Biochemist: The target is a DUF3368 domain-containing protein from an Acidimicrobiaceae bacterium: MPTLVFDTGPLGHFARAHRLDVLRVIAAGRAVVIPRPVVEELRRGAHLHRDIGAVLDADWIEHRNIQSDAEAESFGKYAVRLVSGDRNVGEAAVLALAETIRATAVVDDAVAHRLAKRSGVSCIRTLALLVDAARLGALTLDDVSDLADSLIATEYRLPFGPADFAKWATEKNLFTQ

The starting design is a 63-residue minibinder: GLTKEEIEKIKKEWANKSWEEMGKEYERLEELAENAKSDDEEDRYSEAAKAIFDGTPEGKKKK

The two are predicted to dock like this:
């Protein structure tokens, strides 16, 4: 099973929702890694939302630097497309690390996600991880619905509203043969 | 891809839409991006999909 490299947004919202223990279940035994720029973004986010600091305290989330020549070259490639001032540095680092170590990037941002796909970087959105956890029986549909509602309460954006996960999933045929 | 002006227009248009409206449009744009015939067309759809949700948290600015 490939390593997961998470972007800042998903981790921040899980922390604010007090659901990092559930995120560990969703990872399903895969290593969870974040690059140093994501660590720095989370640290800054913790000044606004103290609960985000729990990500930095989680011993099962590995921190990695962008250090090798290959990593730096990859980072430069993605930064040209994604970085604006101080914004989106984490996303560029996530794609670069995932590409370099052949991990799966967990990115929800539409532009970053499409850039990953076009570049041949394995990528998945957080919502797809939730659906997979339900398909594998690691979470019930009610568990996923409750988690999604908790995330929405932190202003996390999903393609459905509160209490609507099951309806949305049915409309998309996500749990039918 | 979209111009900066086009992106800002989308952000303003969608700033006060409901979660359901935004989610439906996001999914529509993502399907269009998936089926795009060129990189430029894909970029335009992906940038629009991003713009639907960029500007979060608009609700927090009203506090």
């Amino acid at each position: 099973m490939p390593t997961l490299v998470f972007d800042t947004g998903p981790l921040g919202h899980f922390a604010r929702a007090h659901r990092l223990d559930v995120l560990r279940v969703i990872a399903a035994g895969r290593a969870v890694v974040i690059p140093r720029p994501v660590v720095e973004e989370l640290r800054r986010g913790a000044h606004l939302h103290r609960d985000i600091g729990a990500v930095l305290d989680a011993d099962w989330i590995e921190h990695r630097n962008i250090q090798s020549d290959a990593e730096a070259e990859s980072f430069g490639k993605y930064a040209v497309r994604l970085v604006s001032g101080d914004r989106n540095v984490g996303e560029a680092a996530v794609l670069a690390l995932a590409e370099t170590i052949r991990a799966t990037a967990v990115v929800d941002d539409a532009v970053a996600h499409r850039l990953a796909k076009r570049s041949g970087v394995s990528c998945i959105r957080t919502l797809a991880l939730l659906v997979d956890a339900a398909r594998l029986g690691a979470l019930t549909l009610d568990d996923v619905s409750d988690l999604a509602d908790s995330l929405i309460a932190t202003e996390y954006r999903l393609p459905f509203g509160p209490a609507d996960f099951a309806k949305w999933a049915t409309e998309k045929n996500l749990f039918t043969q | 891809g979209l111009t900066k002006e086009e992106i800002e227009k989308i952000k303003k248009e969608w700033a006060n839409k409901s979660w359901e409206e935004m989610g439906k449009e996001y999914e529509r744009l993502e399907e269009l991006a998936e089926n795009a015939k060129s990189d430029d067309e894909e970029d335009r759809y992906s940038e629009a999909a991003k713009a639907i949700f960029d500007g979060t948290p608009e609700g927090k600015k009203k506090k």

Where do they meet?

Structural biologist: Binder helices 2 and 3 face a basic target patch, including Arg81, Arg114 and Arg118, and a target loop around Arg157 and Pro159. All structures and outcomes here are computed, and none has been checked by experiment. Each design modifies the template, meaning the best so far.

Biochemist: What does F53W do?

Structural biologist: Binder Phe53, in helix 3, rests on target Arg157. The replacement is predicted to bind far better and enters the template. Trp53 adds a backbone hydrogen bond with Arg157 and reaches target Leu158 and Pro159, so its larger ring probably covers the loop better.

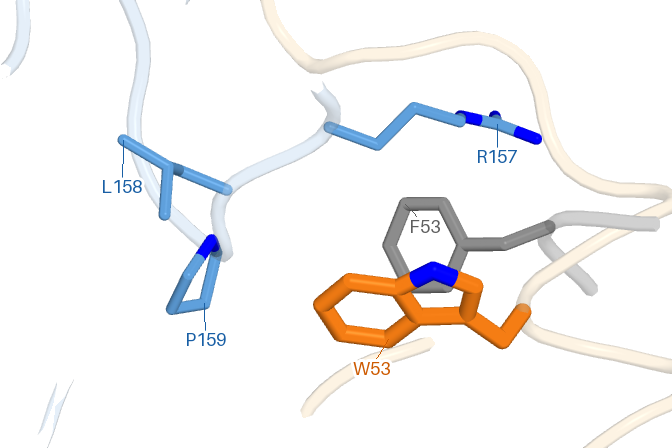
F53W beside target Arg157, Leu158 and Pro159, with the old side chain gray, the new one orange and target residues blue. Here and below, any dashes link polar atoms that lie close in one sampled model; a bond that most other predictions lack is treated as absent in the text.

Biochemist: And D39S?

Structural biologist: Asp39, in binder helix 3, forms a salt bridge with target Arg118. Serine is expected to hurt, so aspartate stays. Short and neutral, Ser39 only grazes Arg118, suggesting that the charge pair matters.

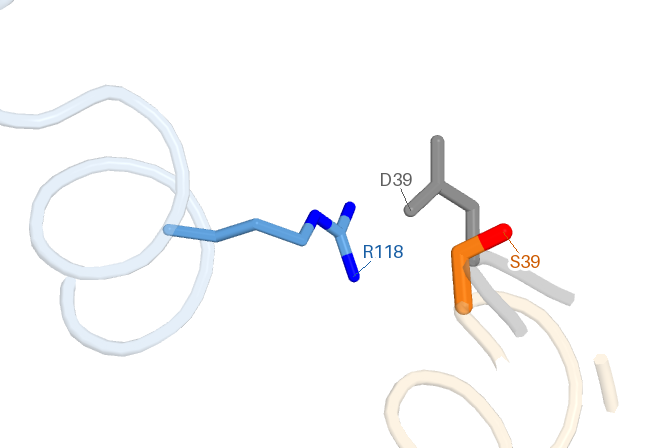
D39S beside target Arg118.

Biochemist: What about E27D with E30Q?

Structural biologist: In binder helix 2, Glu27 pairs with target Lys172, and Glu30 with target Arg114 and Arg125. This design underperforms in silico and is dropped. Asp27 keeps its bridge while neutral Gln30 loses its own, a plausible cause, though neither replacement is tested alone.

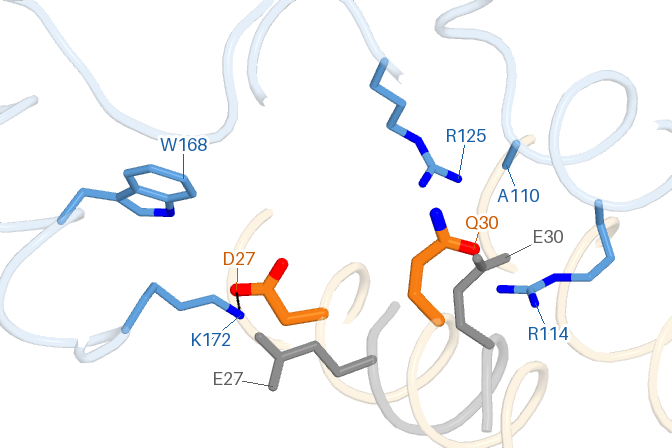
E27D and E30Q near target Arg114, Arg125, Trp168 and Lys172.

Biochemist: How about S18T with E47Q?

Structural biologist: Binder Ser18, in a loop, has no lasting target contact; Glu47, in helix 3, lies against target Val111. The pair is expected to help and joins the template. Neither new residue holds the target, but the binder shifts: its Trp19 meets target Gly161 and Pro162, and its Glu20 pairs with target Lys167. That repositioning may supply the gain.

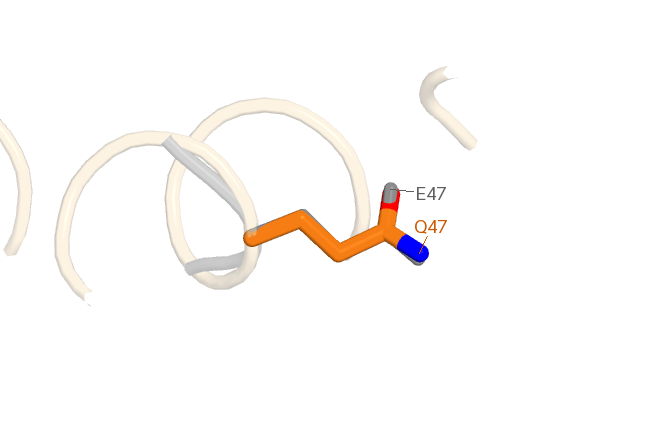
E47Q, with the old binder laid onto the new pose.

Biochemist: What happens with W19F?

Structural biologist: Trp19, in binder helix 2, sits against target Ile152, Gly161 and Pro162. Phenylalanine is predicted to bind far worse, so tryptophan stays. The variant cannot be placed reliably, suggesting that the larger ring anchors this end.

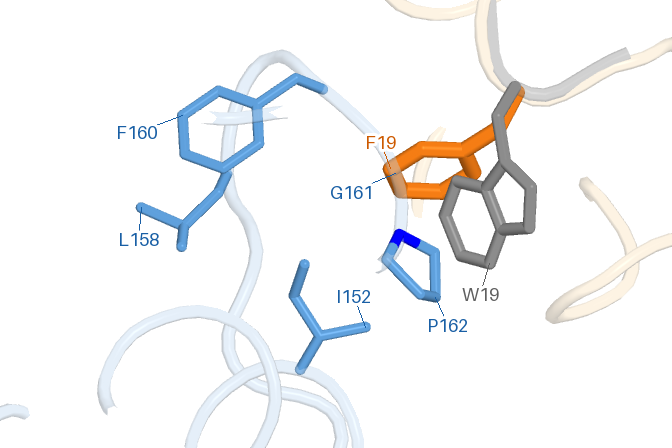
W19F laid onto the earlier pose, near target Ile152, Gly161 and Pro162.

Biochemist: And E27N with D39V?

Structural biologist: Binder Glu27 touches target Pro159, Trp168 and Lys172, while Asp39 now pairs with target Arg81. The design underperforms badly in silico and is discarded. Asn27 scarcely reaches Lys172, Val39 leans on target Arg118, and a shift undoes binder Trp19's recent contacts. Losing both acids probably loosens the hold on this basic surface.

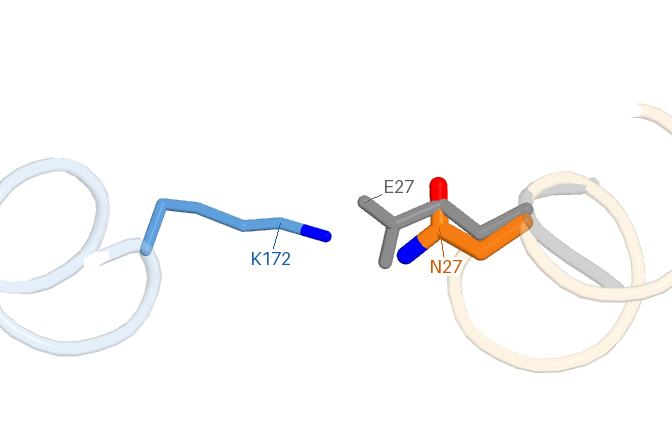
E27N near target Lys172, with the old binder laid onto the new pose.

Biochemist: What of A33G with W53F?

Structural biologist: Binder Ala33 grazes target Arg114; Trp53 covers target Glu155, Tyr156 and Arg157 and hydrogen-bonds to the Leu158 backbone. Predicted binding is far worse, and the template stands. No dependable pose emerges. Phenylalanine lacks the indole NH and glycine can destabilize a helix, so either could contribute.

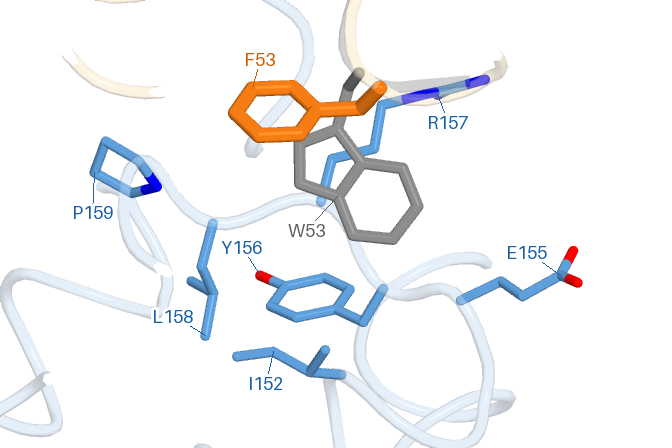
W53F laid onto the earlier pose, near target Glu155, Tyr156, Arg157 and Leu158.

Biochemist: And N16D with P57Y?

Structural biologist: Neither the binder's loop residue Asn16 nor Pro57, in helix 3, steadily touches the target. This design greatly outperforms the template in silico and replaces it. Tyr57 lies against target Ile152 and Glu155 and hydrogen-bonds to the Ala153 backbone. Asp16 stays unengaged, making tyrosine the likelier contributor, though it is not isolated.

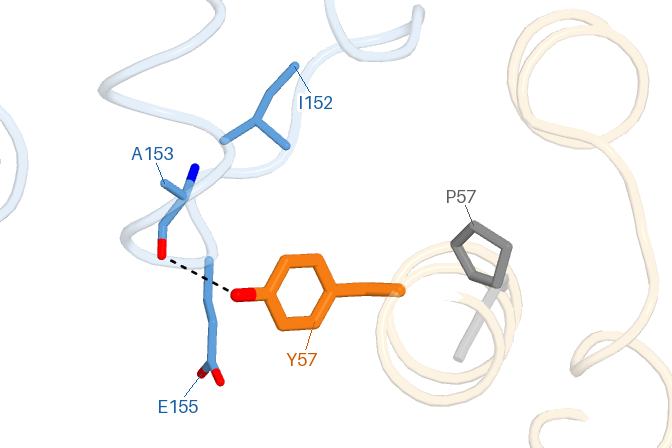
P57Y near target Ile152, Ala153 and Glu155, with the old binder laid onto the new pose.

Biochemist: What about E20K with Y57F?

Structural biologist: Binder Glu20 pairs with target Lys167 but sits near Glu171, a like charge; Tyr57 has the contacts just described. Predicted binding is about unchanged, so the template stays. Lys20 finds no partner, and Phe57 keeps the packing without the hydrogen bond, suggesting that the ring matters more than the hydroxyl.

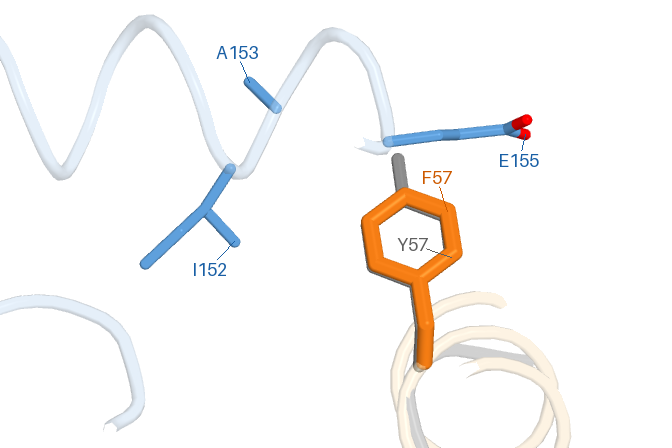
Y57F beside target Ile152, Ala153 and Glu155.

Biochemist: How does D39S fare on this template?

Structural biologist: Binder Asp39 engages target Arg81 here. Serine is again expected to hurt and is left out. It makes no lasting contact, supporting a role for an acid beside the target's arginines.

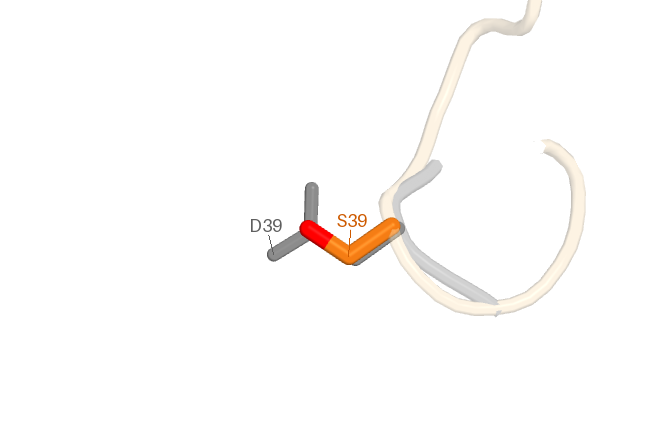
D39S, with the old binder laid onto the new pose.

Biochemist: And K9A with Q47D?

Structural biologist: Neither binder Lys9, in helix 1, nor Gln47 has a steady target partner. The design is predicted to bind far worse and is dropped. The new residues also lack partners, while binder Tyr26 and Glu27 lose their packing against target Pro159. The contacts do not readily explain so large a loss.

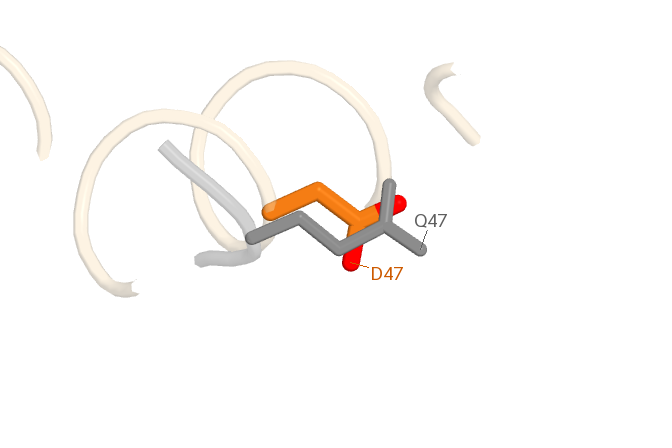
Q47D, with no target residue close enough to draw.

Biochemist: What do E34M and D54W do together?

Structural biologist: Binder Glu34 and Asp54 form salt bridges with target Arg125 and Arg157, respectively. The design roughly ties in silico and is not kept. Met34 rests on target Arg114 and Trp54 on target Glu155, so new packing may offset the lost charge pairs.

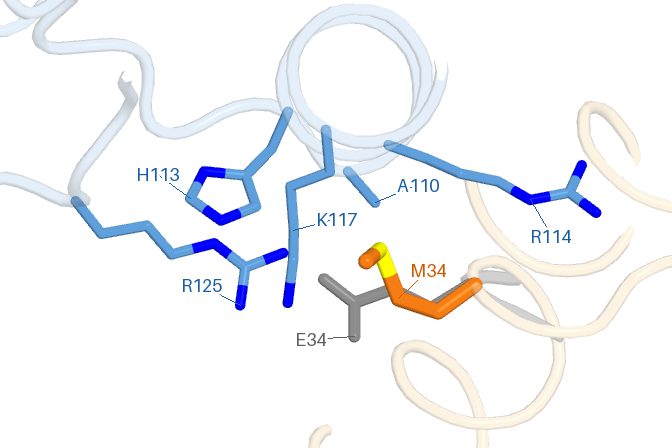
E34M near target Arg114, Lys117 and Arg125.

Biochemist: And E20R with E30D?

Structural biologist: Binder Glu20 pairs with target Lys167, while Glu30 now only brushes target Asp108, Ala110 and Arg125. Little effect is expected, and the template remains. Arg20 pairs with target Glu171 but approaches Lys167, apparently trading one attraction and repulsion for another. Asp30 bridges to Arg125 without evident benefit.

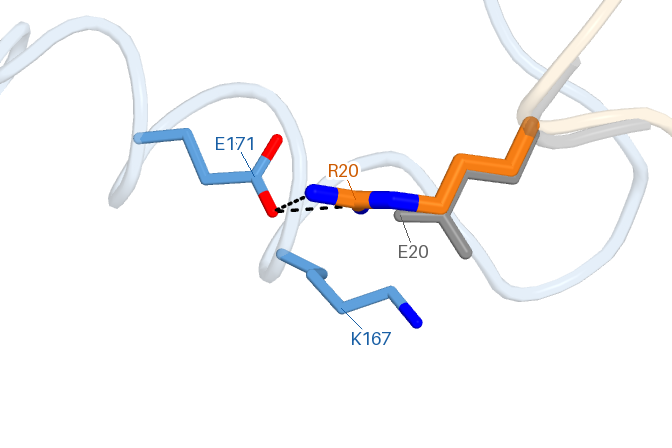
E20R near target Lys167 and Glu171.

Biochemist: What about K61R?

Structural biologist: Lys61, in binder helix 3, just reaches target Glu155. Arginine is expected to hurt greatly and is rejected. It gains a salt bridge to Glu155, but binder Tyr26, Lys50 and Trp53 lose packing against target Pro159, Arg157 and Ile152, respectively. Those losses may outweigh the bridge and the packing gained elsewhere.

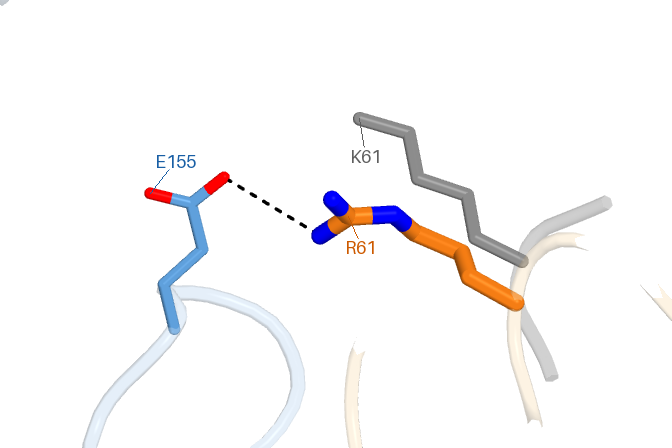
K61R beside target Glu155.

Biochemist: And E34R?

Structural biologist: Besides pairing with target Arg125, binder Glu34 makes a backbone hydrogen bond with target Arg114. The reversal is predicted to bind about equally and is not adopted. Arg34 keeps that bond while facing Arg125's like charge, so the bridge seems dispensable.

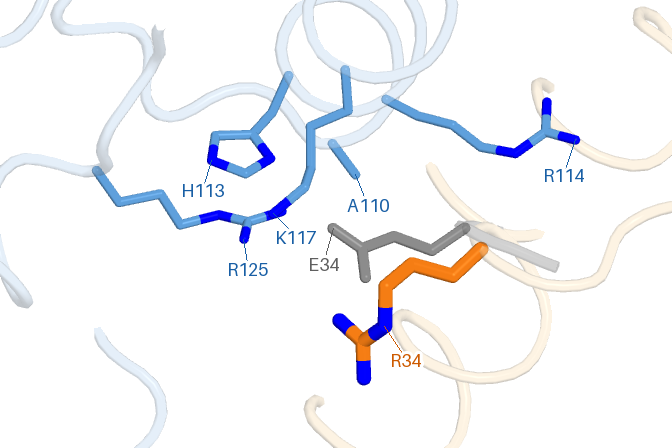
E34R near target Arg114, Lys117 and Arg125.

Biochemist: How about E42W with W53H?

Structural biologist: Binder Glu42 bridges to target Arg81 and Arg114 and touches Val111; Trp53 spans target Ile152 and the loop. This design underperforms in silico and is set aside. Trp42 lies against the same partners without the bridges, while His53 retains only target Arg157. Either loss could matter.

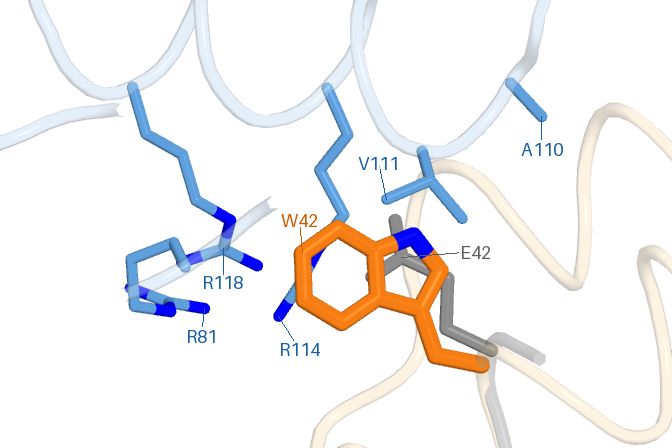
E42W near target Arg81, Val111 and Arg114.

Biochemist: And W53V alone?

Structural biologist: Binder Trp53 has that broad footprint, including its bond to the target's Leu158 backbone. Valine is predicted to bind worse, so tryptophan remains. Val53 touches only target Arg157, probably because it is too small to span the loop and has no side-chain donor.

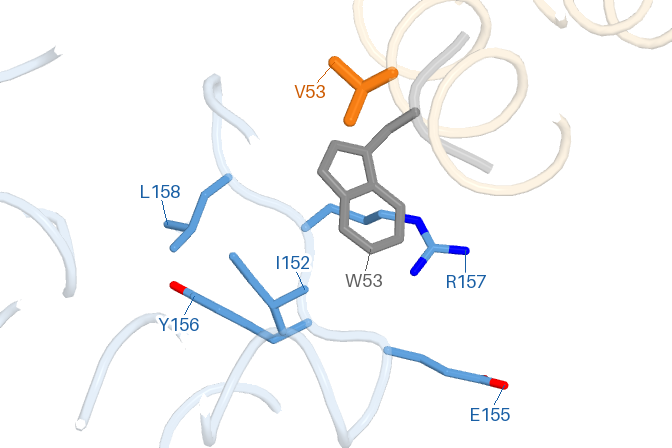
W53V near target Ile152, Glu155, Tyr156, Arg157 and Leu158.

Biochemist: What about G23P with E42S?

Structural biologist: Binder Gly23, in helix 2, grazes target Pro159, and Glu42 pairs with target Arg81 and Arg114. The result is about level in silico, leaving the template unchanged. Pro23 meets target Pro159 and Phe160, perhaps compensating for Ser42, which keeps only packing against Arg114.

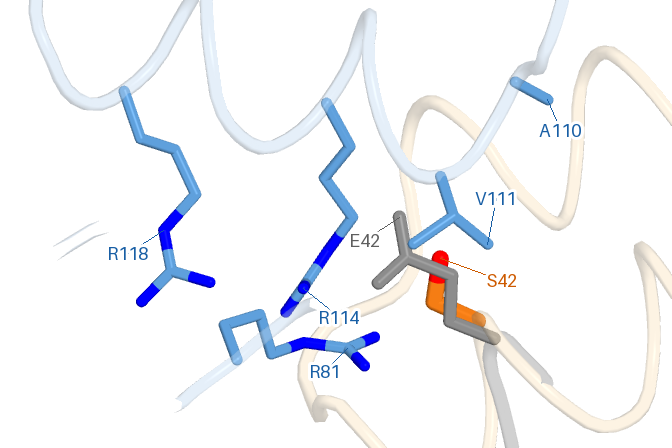
E42S near target Arg81, Val111 and Arg114.

Biochemist: Which design is best overall?

Structural biologist: The one carrying F53W, S18T, E47Q, N16D and P57Y. It has a confidently modelled interface and is predicted to bind far better than the start: GLTKEEIEKIKKEWADKTWEEMGKEYERLEELAENAKSDDEEDRYSQAAKAIWDGTYEGKKKK

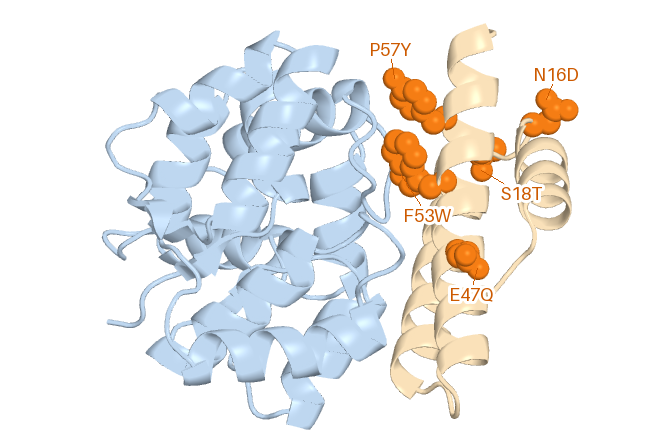
The final complex, with the target pale blue, the binder pale orange and side chains that differ from the start as orange spheres.

Biochemist: So what does this target want?

Structural biologist: The predictions favor large aromatics along the target's loop and neighboring Ile152: tryptophan at binder positions 19 and 53, and tyrosine or phenylalanine at 57. They favor binder Asp39 against the arginine patch and, less certainly, Glu27 near target Trp168 and Lys172. Binder positions 20 and 34 appear to tolerate charge reversal.

They disfavor smaller side chains at 19 or 53, removal of the charge at 39, and arginine at 61, despite its added salt bridge. Neutral glutamine may also suit position 47 better than an acid, though that evidence comes only from paired replacements.